User: A binder at this site must pair with an exposed strand edge, accommodate arginines and cover hydrophobic helix surfaces nearby. How does a nanobody manage that on this DUF6968 family protein from Burkholderiales?

Target: MPRTALRRIIAKRTYDLAAESGTGSRPVTLAISEPQREPGSGSYRCFYRIAGLQYPVLRYAAGADAVQALLLATVNAASLLYTSDEWKQGRLTQHGSRNLDLPAISRVFGEAVPDKTLELVV

Starting nanobody: EVQLVESGGGLVQPGGSLRLSCTASGMFFLTDGIGWYRQAPGNQRELAATIESFGYKKYADSVKGRFTISRDKNTVYLQMNSLKPEDTAVYYCHLRKQGDDGSDTDYWGQGTQVTVSS

Backbone model:
């Protein structure tokens, strides 16, 4: 599983992380892998990787099809970035903006989602 | 540490209803999946229902239309309607917890007995 996710990246984006000292910056990368069907289950998994924060993160979202898994992976990645200490501290930006240009949970699911297990992540 | 606390099992007549609940400590709702597996005597443990992040639900074919899984934060519920004798089993709460290295770790509750009998 992890090796397949690493070898089939279909989208990448780089953000800027300012040093705590205020001098210089370094990249934070988001990579999203091709959604893959899990053998025997019929579910799809879409792995994503975030590198350049405190430690690397490799995770996946599961969906009923490739589109759902990809959408959920993007939303999950956004949630991880927007809840990071780096973003809360104002150090994580895209082109100088704290708007990371990723779908937020409220924008994707809104009030039309009936399942109470869905929560807005701030 | 992860802890799973189940409740709601019991004895019910065919056609009846039960509602199971499971409270999971240590769950991270953005990435972790939670649900229910069941095991009848002499059989292997099999999926009944799971719910993933953001509401993706999966049901065994044998329970579709009769069982409904839902979640409120770290508590998952299984509403079981139109129960049949073949639904008799021990129902286990299951948490699939993702690590930051792409791995999964499975956690299981102690199980709650559901018996559907005249």
């Amino acid at each position: 599983m992890p090796r397949t996710a690493l070898r089939r990246i279909i989208a990448k984006r780089t953000y800027d992380l300012a040093a705590e000292s205020g001098t210089g910056s370094r990249p934070v990368t988001l990579a999203i892998s091709e959604p893959q069907r899990e053998p025997g289950s019929g579910s799809y998994r879409c792995f994503y990787r975030i590198a350049g924060l405190q430690y690397p993160v490799l995770r996946y979202a599961a969906g009923a099809d490739a589109v759902q898994a990809l959408l959920l992976a993007t939303v999950n990645a956004a949630s991880l970035l927007y809840t990071s200490d780096e973003w809360k501290q104002g150090r994580l930006t895209q082109h100088g903006s704290r708007n990371l240009d990723l779908p937020a949970i409220s924008r994707v699911f809104g009030e039309a989602v009936p399942d109470k297990t869905l929560e807005l992540v701030v | 540490e992860v802890q799973l606390v189940e409740s709601g099992g019991g004895l019910v007549q065919p056609g009846g209803s039960l509602r199971l609940s499971c409270t999971a400590s240590g769950m991270f709702f953005l990435t972790d999946g939670i649900g229910w597996y069941r095991q009848a005597p002499g059989n292997q443990r099999e999926l009944a229902a799971t719910i993933e992040s953001f509401g993706y639900k999966k049901y065994a074919d044998s329970v579709k239309g009769r069982f409904t899984i839902s979640r409120d934060k770290n508590t998952v519920y299984l509403q079981m309607n139109s129960l049949k004798p073949e639904d008799t089993a021990v129902y286990y709460c299951h948490l699939r917890k993702q690590g930051d290295d792409g791995s999964d770790t499975d956690y299981w509750g102690q199980g709650t007995q559901v018996t559907v009998s005249s």

Model: Its CDR3 loop follows the strand, while CDR1 and CDR2 reach the helices. All structures and binding effects here are computed predictions, not laboratory measurements. Numbering is sequential along each chain, with no antibody scheme. Each variant is built from, and compared with, the best so far: the working design.

User: Take Phe54 to Val with Asp104 to Pro. Phe54 nestles among target Leu72, Ile105 and Phe109, while Asp104 salt-bridges target Arg45 and hydrogen-bonds to target Tyr60. Is this variant at least as good as the start?

Model: Yes, it is predicted to roughly match it, though neither change is kept. Both new residues make little contact. Fresh hydrogen bonds from binder Glu52 and Ser53 to target Ser43 and Ala62 may compensate.

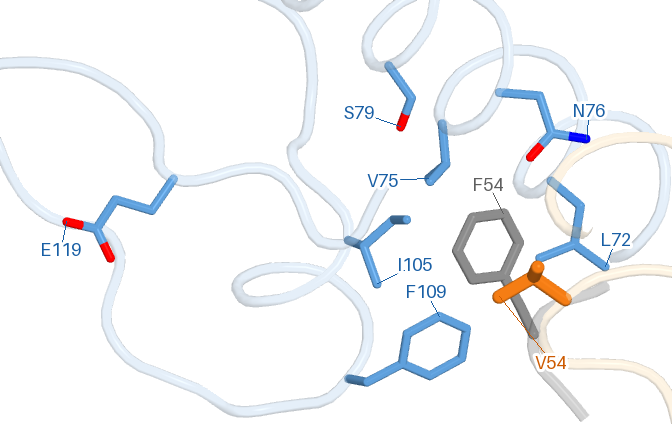
Phe54 to Val, old side chain gray and new orange, with target residues including Leu72, Ile105 and Phe109 in blue. In every panel, a dashed line is a polar contact in that particular model; the text counts only contacts that most of the models share.

User: Ile51 grazes target Asp115, and Gly102 pairs backbones with target Leu58. Does Ile51 to Leu with Gly102 to Met weaken the interaction?

Model: Yes, predicted binding is far weaker, with no reliable placement of the binder. Methionine may crowd the strand pairing, but either change could be responsible.

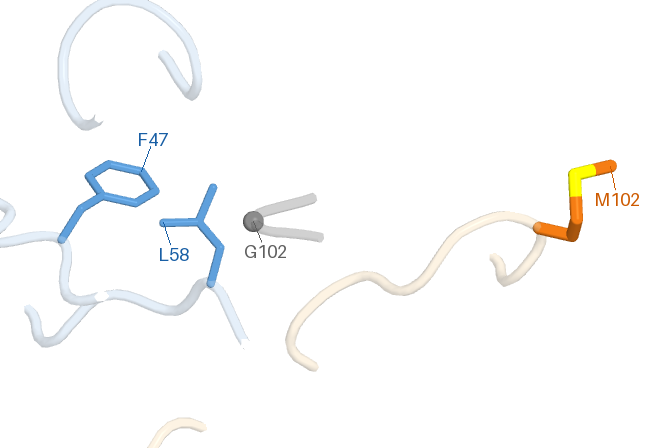
Gly102 to Met, overlaid on the earlier pose beside target Phe47 and Leu58.

User: How does Gly102 to Ser with Asp104 to Glu look, given that the originals hold target Leu58, Arg45 and Tyr60?

Model: Poor; modelled binding deteriorates. The binder sits differently, Ser102 has no stable partner, and Glu104 makes a backbone hydrogen bond to target Tyr60 but no salt bridge. Keeping the charge is apparently not enough in this pair.

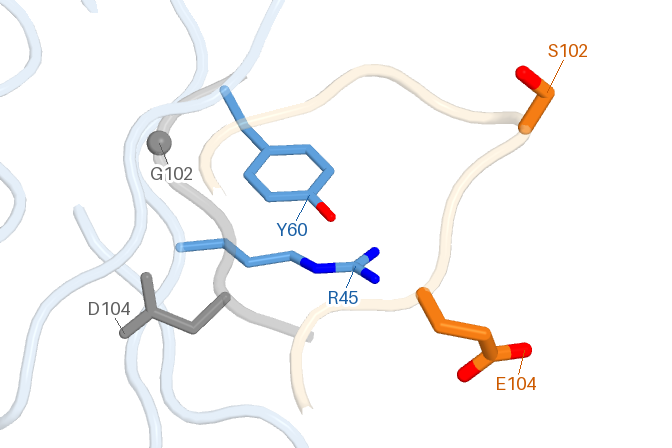
Gly102 to Ser and Asp104 to Glu near target Arg45 and Tyr60, with the old binder overlaid on the new pose.

User: Phe29 rests on target Glu119 and Val121. Asp100 touches target Val57, pairs with its Leu58 and salt-bridges its Arg59. Does Phe29 to His with Asp100 to Trp at least equal the working design?

Model: Yes, it is predicted to surpass it, and both changes carry forward. The binder shifts, and His29 meets target Leu80. Trp100 keeps the backbone pairing and lies against target Val57, Arg59 and Leu80, while binder Asp32 takes over the salt bridge. The broad indole plausibly buries more surface, though its contribution is not isolated.

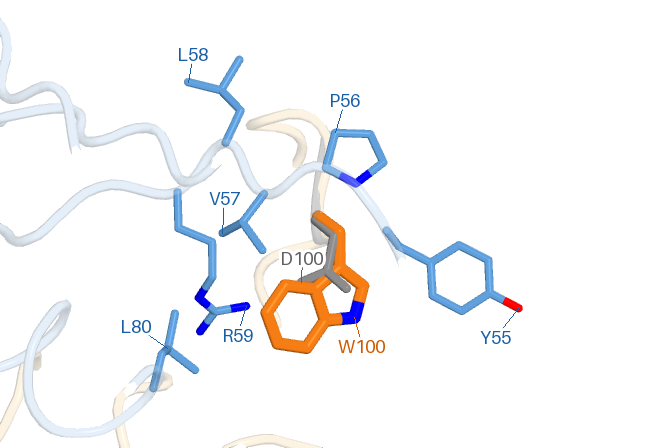
Asp100 to Trp among target Val57, Leu58, Arg59 and Leu80.

User: Glu52 leans on target Ala62, and Gly99 skims target Leu58 and Arg59. Does Glu52 to Asp with Gly99 to Leu loosen binding?

Model: Yes, greatly in the prediction, which yields no dependable complex. No contacts are available to explain it, though CDR3 may need glycine's flexibility.

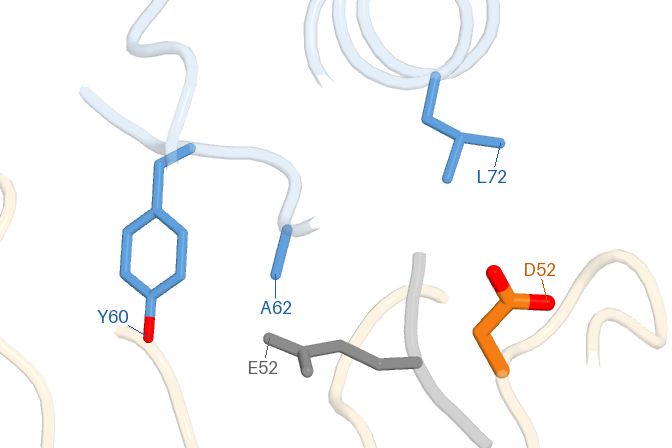
Glu52 to Asp near target Tyr60, Ala62 and Leu72.

User: Phe54 now touches target Ser79 and Ile105. Tyr56 hydrogen-bonds to target Ser43 and covers its Ala62, Gly63 and Ala64. How does Phe54 to Arg with Tyr56 to Thr look?

Model: Very poor; expected binding drops sharply, and the binder's position is uncertain. Trading two aromatic rings for a charge and a short side chain probably sacrifices nonpolar contact.

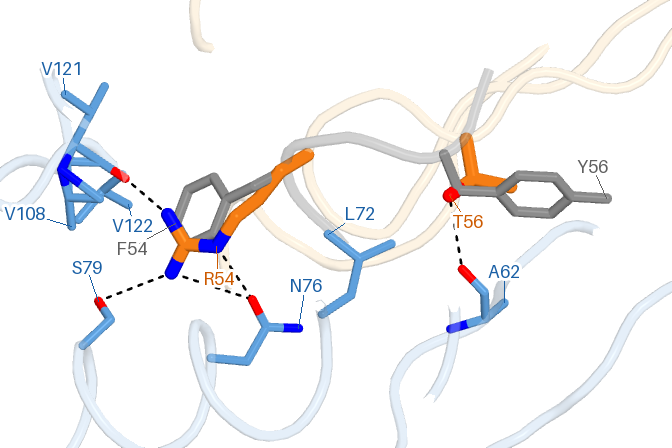
Phe54 to Arg and Tyr56 to Thr near target Ala62, Leu72 and Ser79.

User: Consider Ser53 to Asp with Phe54 to Ser. Next to Phe54's helix contacts, Ser53 touches target Ala61 and Leu72 and hydrogen-bonds to its Ala62 and Asn76. Does this keep up with the working design?

Model: No, it is predicted to fall far short. Ser54 reaches target Leu72, but Asp53 finds no lasting contact, and binder Tyr56 loses its hydrogen bond as the pose moves. A carboxylate may be costly to bury here.

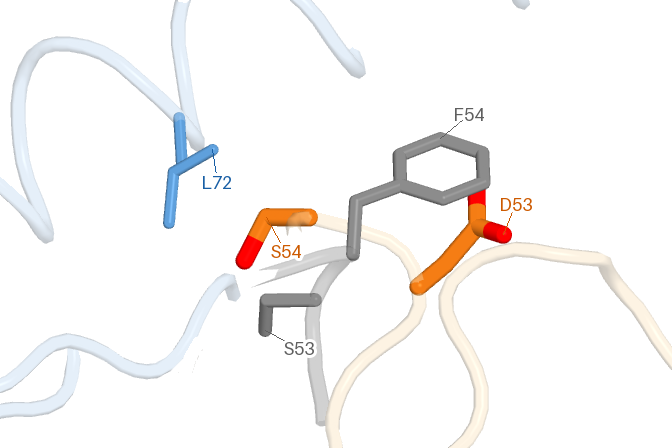
Ser53 to Asp and Phe54 to Ser by target Leu72, with the old binder overlaid on the new pose.

User: Arg96 sits near the like charge of target Arg45, and Trp100 covers target Val57, Arg59 and Leu80. Does Arg96 to Gly with Trp100 to Leu weaken the interaction?

Model: Yes, computed binding weakens severely, leaving no trustworthy arrangement. Any relief from repulsion seems outweighed, perhaps by the lost indole or a floppier loop.

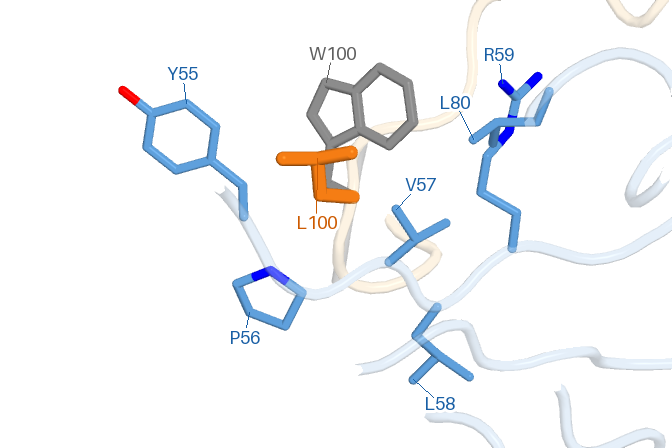
Trp100 to Leu beside target Val57, Arg59 and Leu80.

User: Asp32 salt-bridges target Arg59, and Tyr56 spans target Ser43 and Ala62 through Ala64. What is the outlook for Asp32 to Tyr with Tyr56 to Asn?

Model: Predicted binding is much worse. In a shifted pose, Tyr32 has no consistent partner, and Asn56 only hydrogen-bonds to the backbone of target Ala62. Losing the salt bridge and losing the ring could both matter.

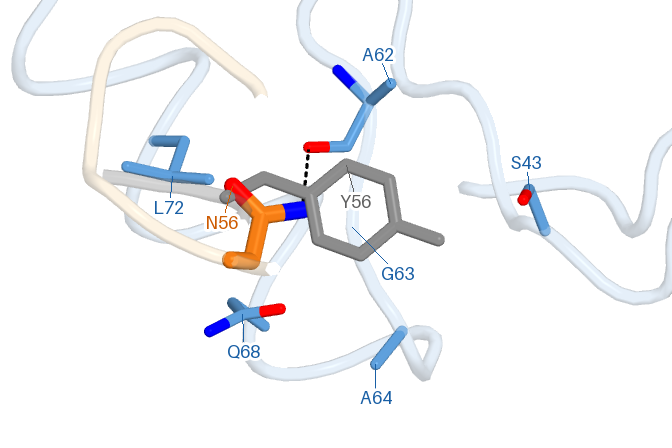
Tyr56 to Asn by target Ser43, Ala62, Gly63 and Ala64.

User: Tyr56 to Ser with Asp104 to Leu replaces that same ring and the acid holding target Arg45 and Tyr60. Does it measure up to the working design?

Model: No, it is modelled as far weaker, without a credible docking position. Serine probably cannot cover the tyrosine's patch, and leucine cannot form a salt bridge.

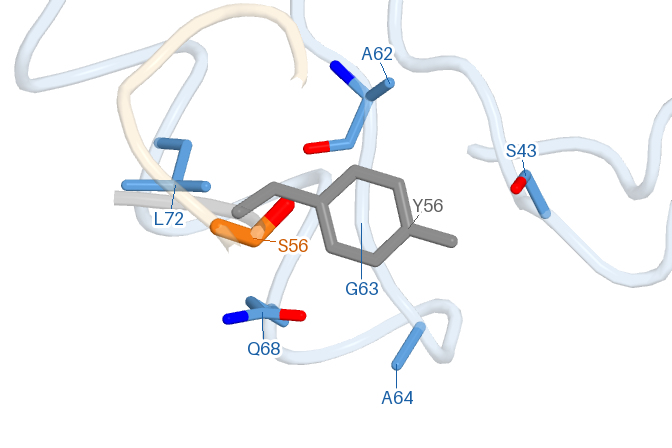
Tyr56 to Ser, overlaid on the earlier pose near target Ser43 and Ala62.

User: Does Glu52 to Arg with Gly99 to Tyr hurt binding? Glu52 still contacts target Ala62, and Gly99 brushes target Leu58 and Arg59.

Model: Yes, the predicted interaction weakens. The new residues keep those contacts, but the binder moves. Its Phe28 gains target Val121, while its Ser53 and Tyr56 lose hydrogen bonds to target Ala62 and Ser43, apparently a poor exchange.

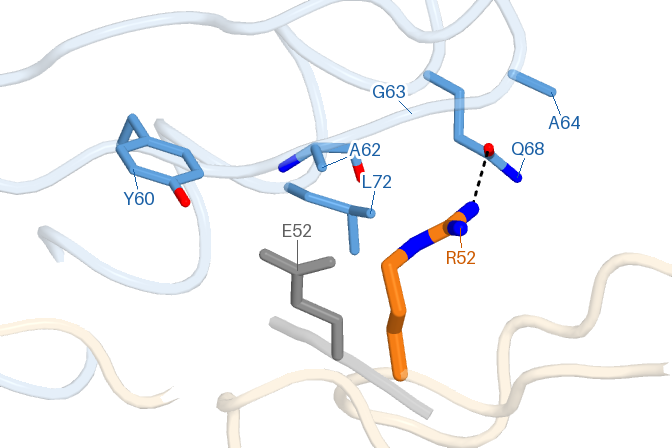
Glu52 to Arg near target Tyr60, Ala62 and Gln68.

User: Gly55 scarcely reaches target Gln68 and Leu72, while Gln98 lies against and hydrogen-bonds to target Arg59 and Tyr60. How does Gly55 to Pro with Gln98 to Lys look?

Model: Unremarkable, with predicted binding about unchanged, so the working design stays. Pro55 meets target Val108, Phe109 and Glu111 in a shifted pose. Lys98 keeps the backbone bond to target Arg59 but loses the bond to target Tyr60. Gains and losses may cancel.

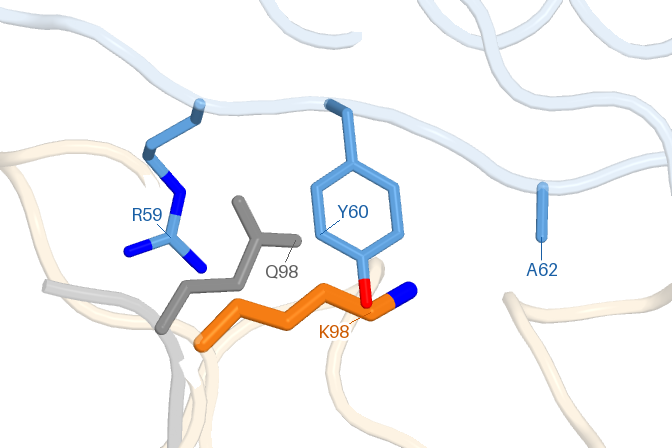
Gln98 to Lys beside target Arg59, Tyr60 and Ala62.

User: His29 touches target Leu80, and Gly55 still just skirts target Gln68 and Leu72. Is His29 to Pro with Gly55 to Ile at least as good as the working design?

Model: Yes, it is predicted to bind better and becomes the working design. Pro29 meets target Thr117, and Ile55 bridges target Leu72 and Phe109. As the pose adjusts, binder Leu30 gains a backbone hydrogen bond to target Asn76, while binder Asp32 loses its salt bridge. Filling hydrophobic space probably helps, though proline may also shape CDR1.

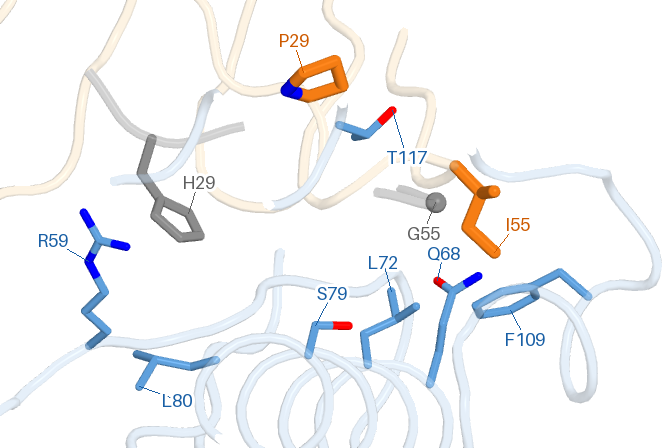
Gly55 to Ile and His29 to Pro with target Leu72, Leu80, Phe109 and Thr117.

User: Does Ile55 to Leu with Gly102 to Ala weaken things? The originals supply that hydrophobic bridge and the pairing with target Leu58.

Model: Yes, modelled binding weakens. Ala102 keeps the pairing and adds target Phe47, but Leu55 loses target Leu72, and binder Lys58 loses its hydrogen bond to target Ser41. Isoleucine's branching may fit better, or the added methyl may strain CDR3.

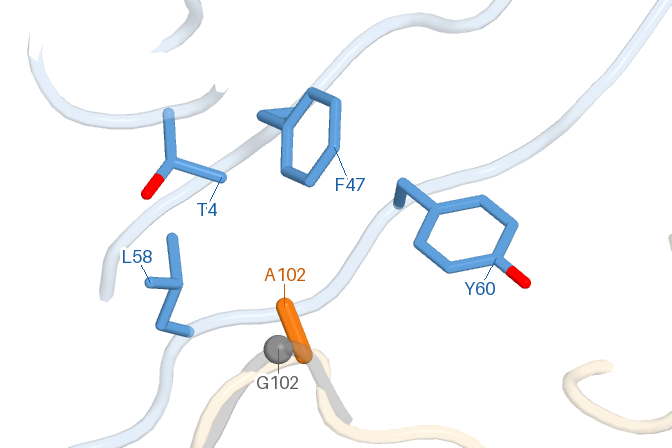
Gly102 to Ala near target Phe47, Leu58 and Tyr60.

User: Thr31 rests against target Arg59, and Gly102 pairs with target Leu58. How does Thr31 to Phe with Gly102 to Tyr fare?

Model: Very poorly; predicted binding falls steeply. Phe31 reaches target Asn76, Leu80 and Leu120, and Tyr102 adds target Phe47 and Tyr60. However, binder Leu30 and Gly99 lose backbone hydrogen bonds, and binder Asp104 loses its salt bridge. The added bulk seems to displace polar contacts.

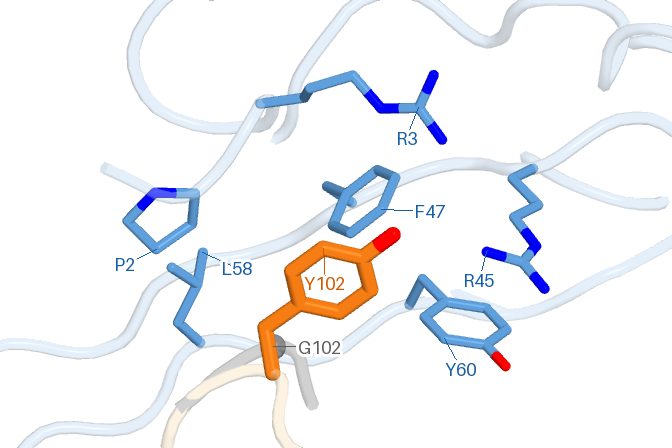
Gly102 to Tyr among target Arg45, Phe47, Leu58 and Tyr60.

User: Arg96 remains near target Arg45, and Asp101 hardly contacts target Leu58. Does Arg96 to Pro with Asp101 to Tyr match the working design?

Model: No, it is expected to bind far less well, and no convincing complex emerges. Proline might distort the base of CDR3, but there are no contacts to confirm that.

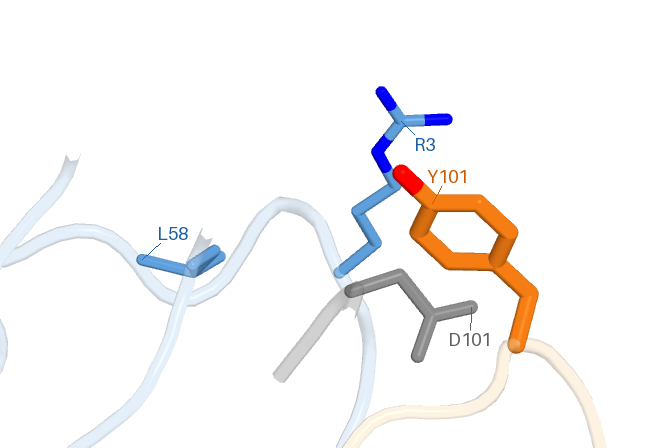
Asp101 to Tyr, overlaid on the earlier pose near target Arg3 and Leu58.

User: Which design comes out best overall?

Model: The one carrying Pro29, Ile55 and Trp100. It is predicted to bind far better than the start, with a confidently modelled interface.

Final nanobody: EVQLVESGGGLVQPGGSLRLSCTASGMFPLTDGIGWYRQAPGNQRELAATIESFIYKKYADSVKGRFTISRDKNTVYLQMNSLKPEDTAVYYCHLRKQGWDGSDTDYWGQGTQVTVSS

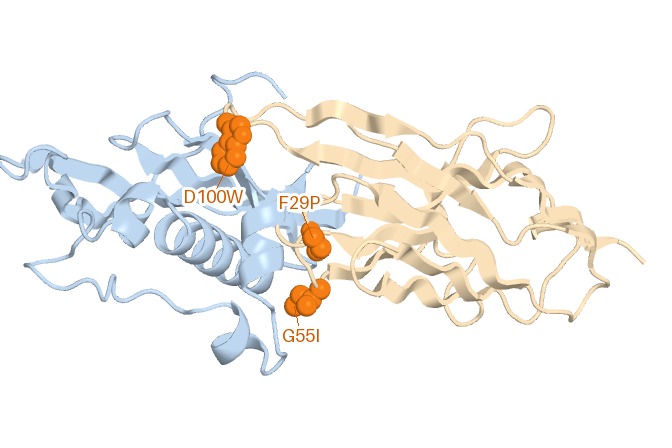
The final complex, target pale blue and binder pale orange, with side chains that differ from the start as orange spheres.

User: What does this target want from a binder?

Model: Because the changes come in pairs, individual preferences are inferences. Along the strand, the predictions favor backbone hydrogen bonds from binder Gln98, Gly99 and Gly102 to target Leu58 and Arg59. They also favor a broad aromatic at binder position 100, over target Val57, Arg59 and Leu80, and a short acid at binder position 104, facing target Arg45 and Tyr60.

In CDR2, they favor a small polar Ser53 at the backbone of target Ala62, a branched hydrophobic Ile55 against target Leu72 and Phe109, and Tyr56, whose ring and hydroxyl suit the small residues around target Ser43 and Gly63. In CDR1, Pro29 and Leu30 meet the helices. Binder Phe54 and Asp104 can be replaced together in the starting design without predicted loss, so neither appears indispensable.

The predictions disfavor variants that enlarge binder Gly99 or Gly102, shrink its Tyr56, put charge at its positions 53 or 54, or replace its Glu52 or Arg96, even though that arginine faces a like charge. They favor added hydrophobic contact where the hydrogen bonds along the strand survive.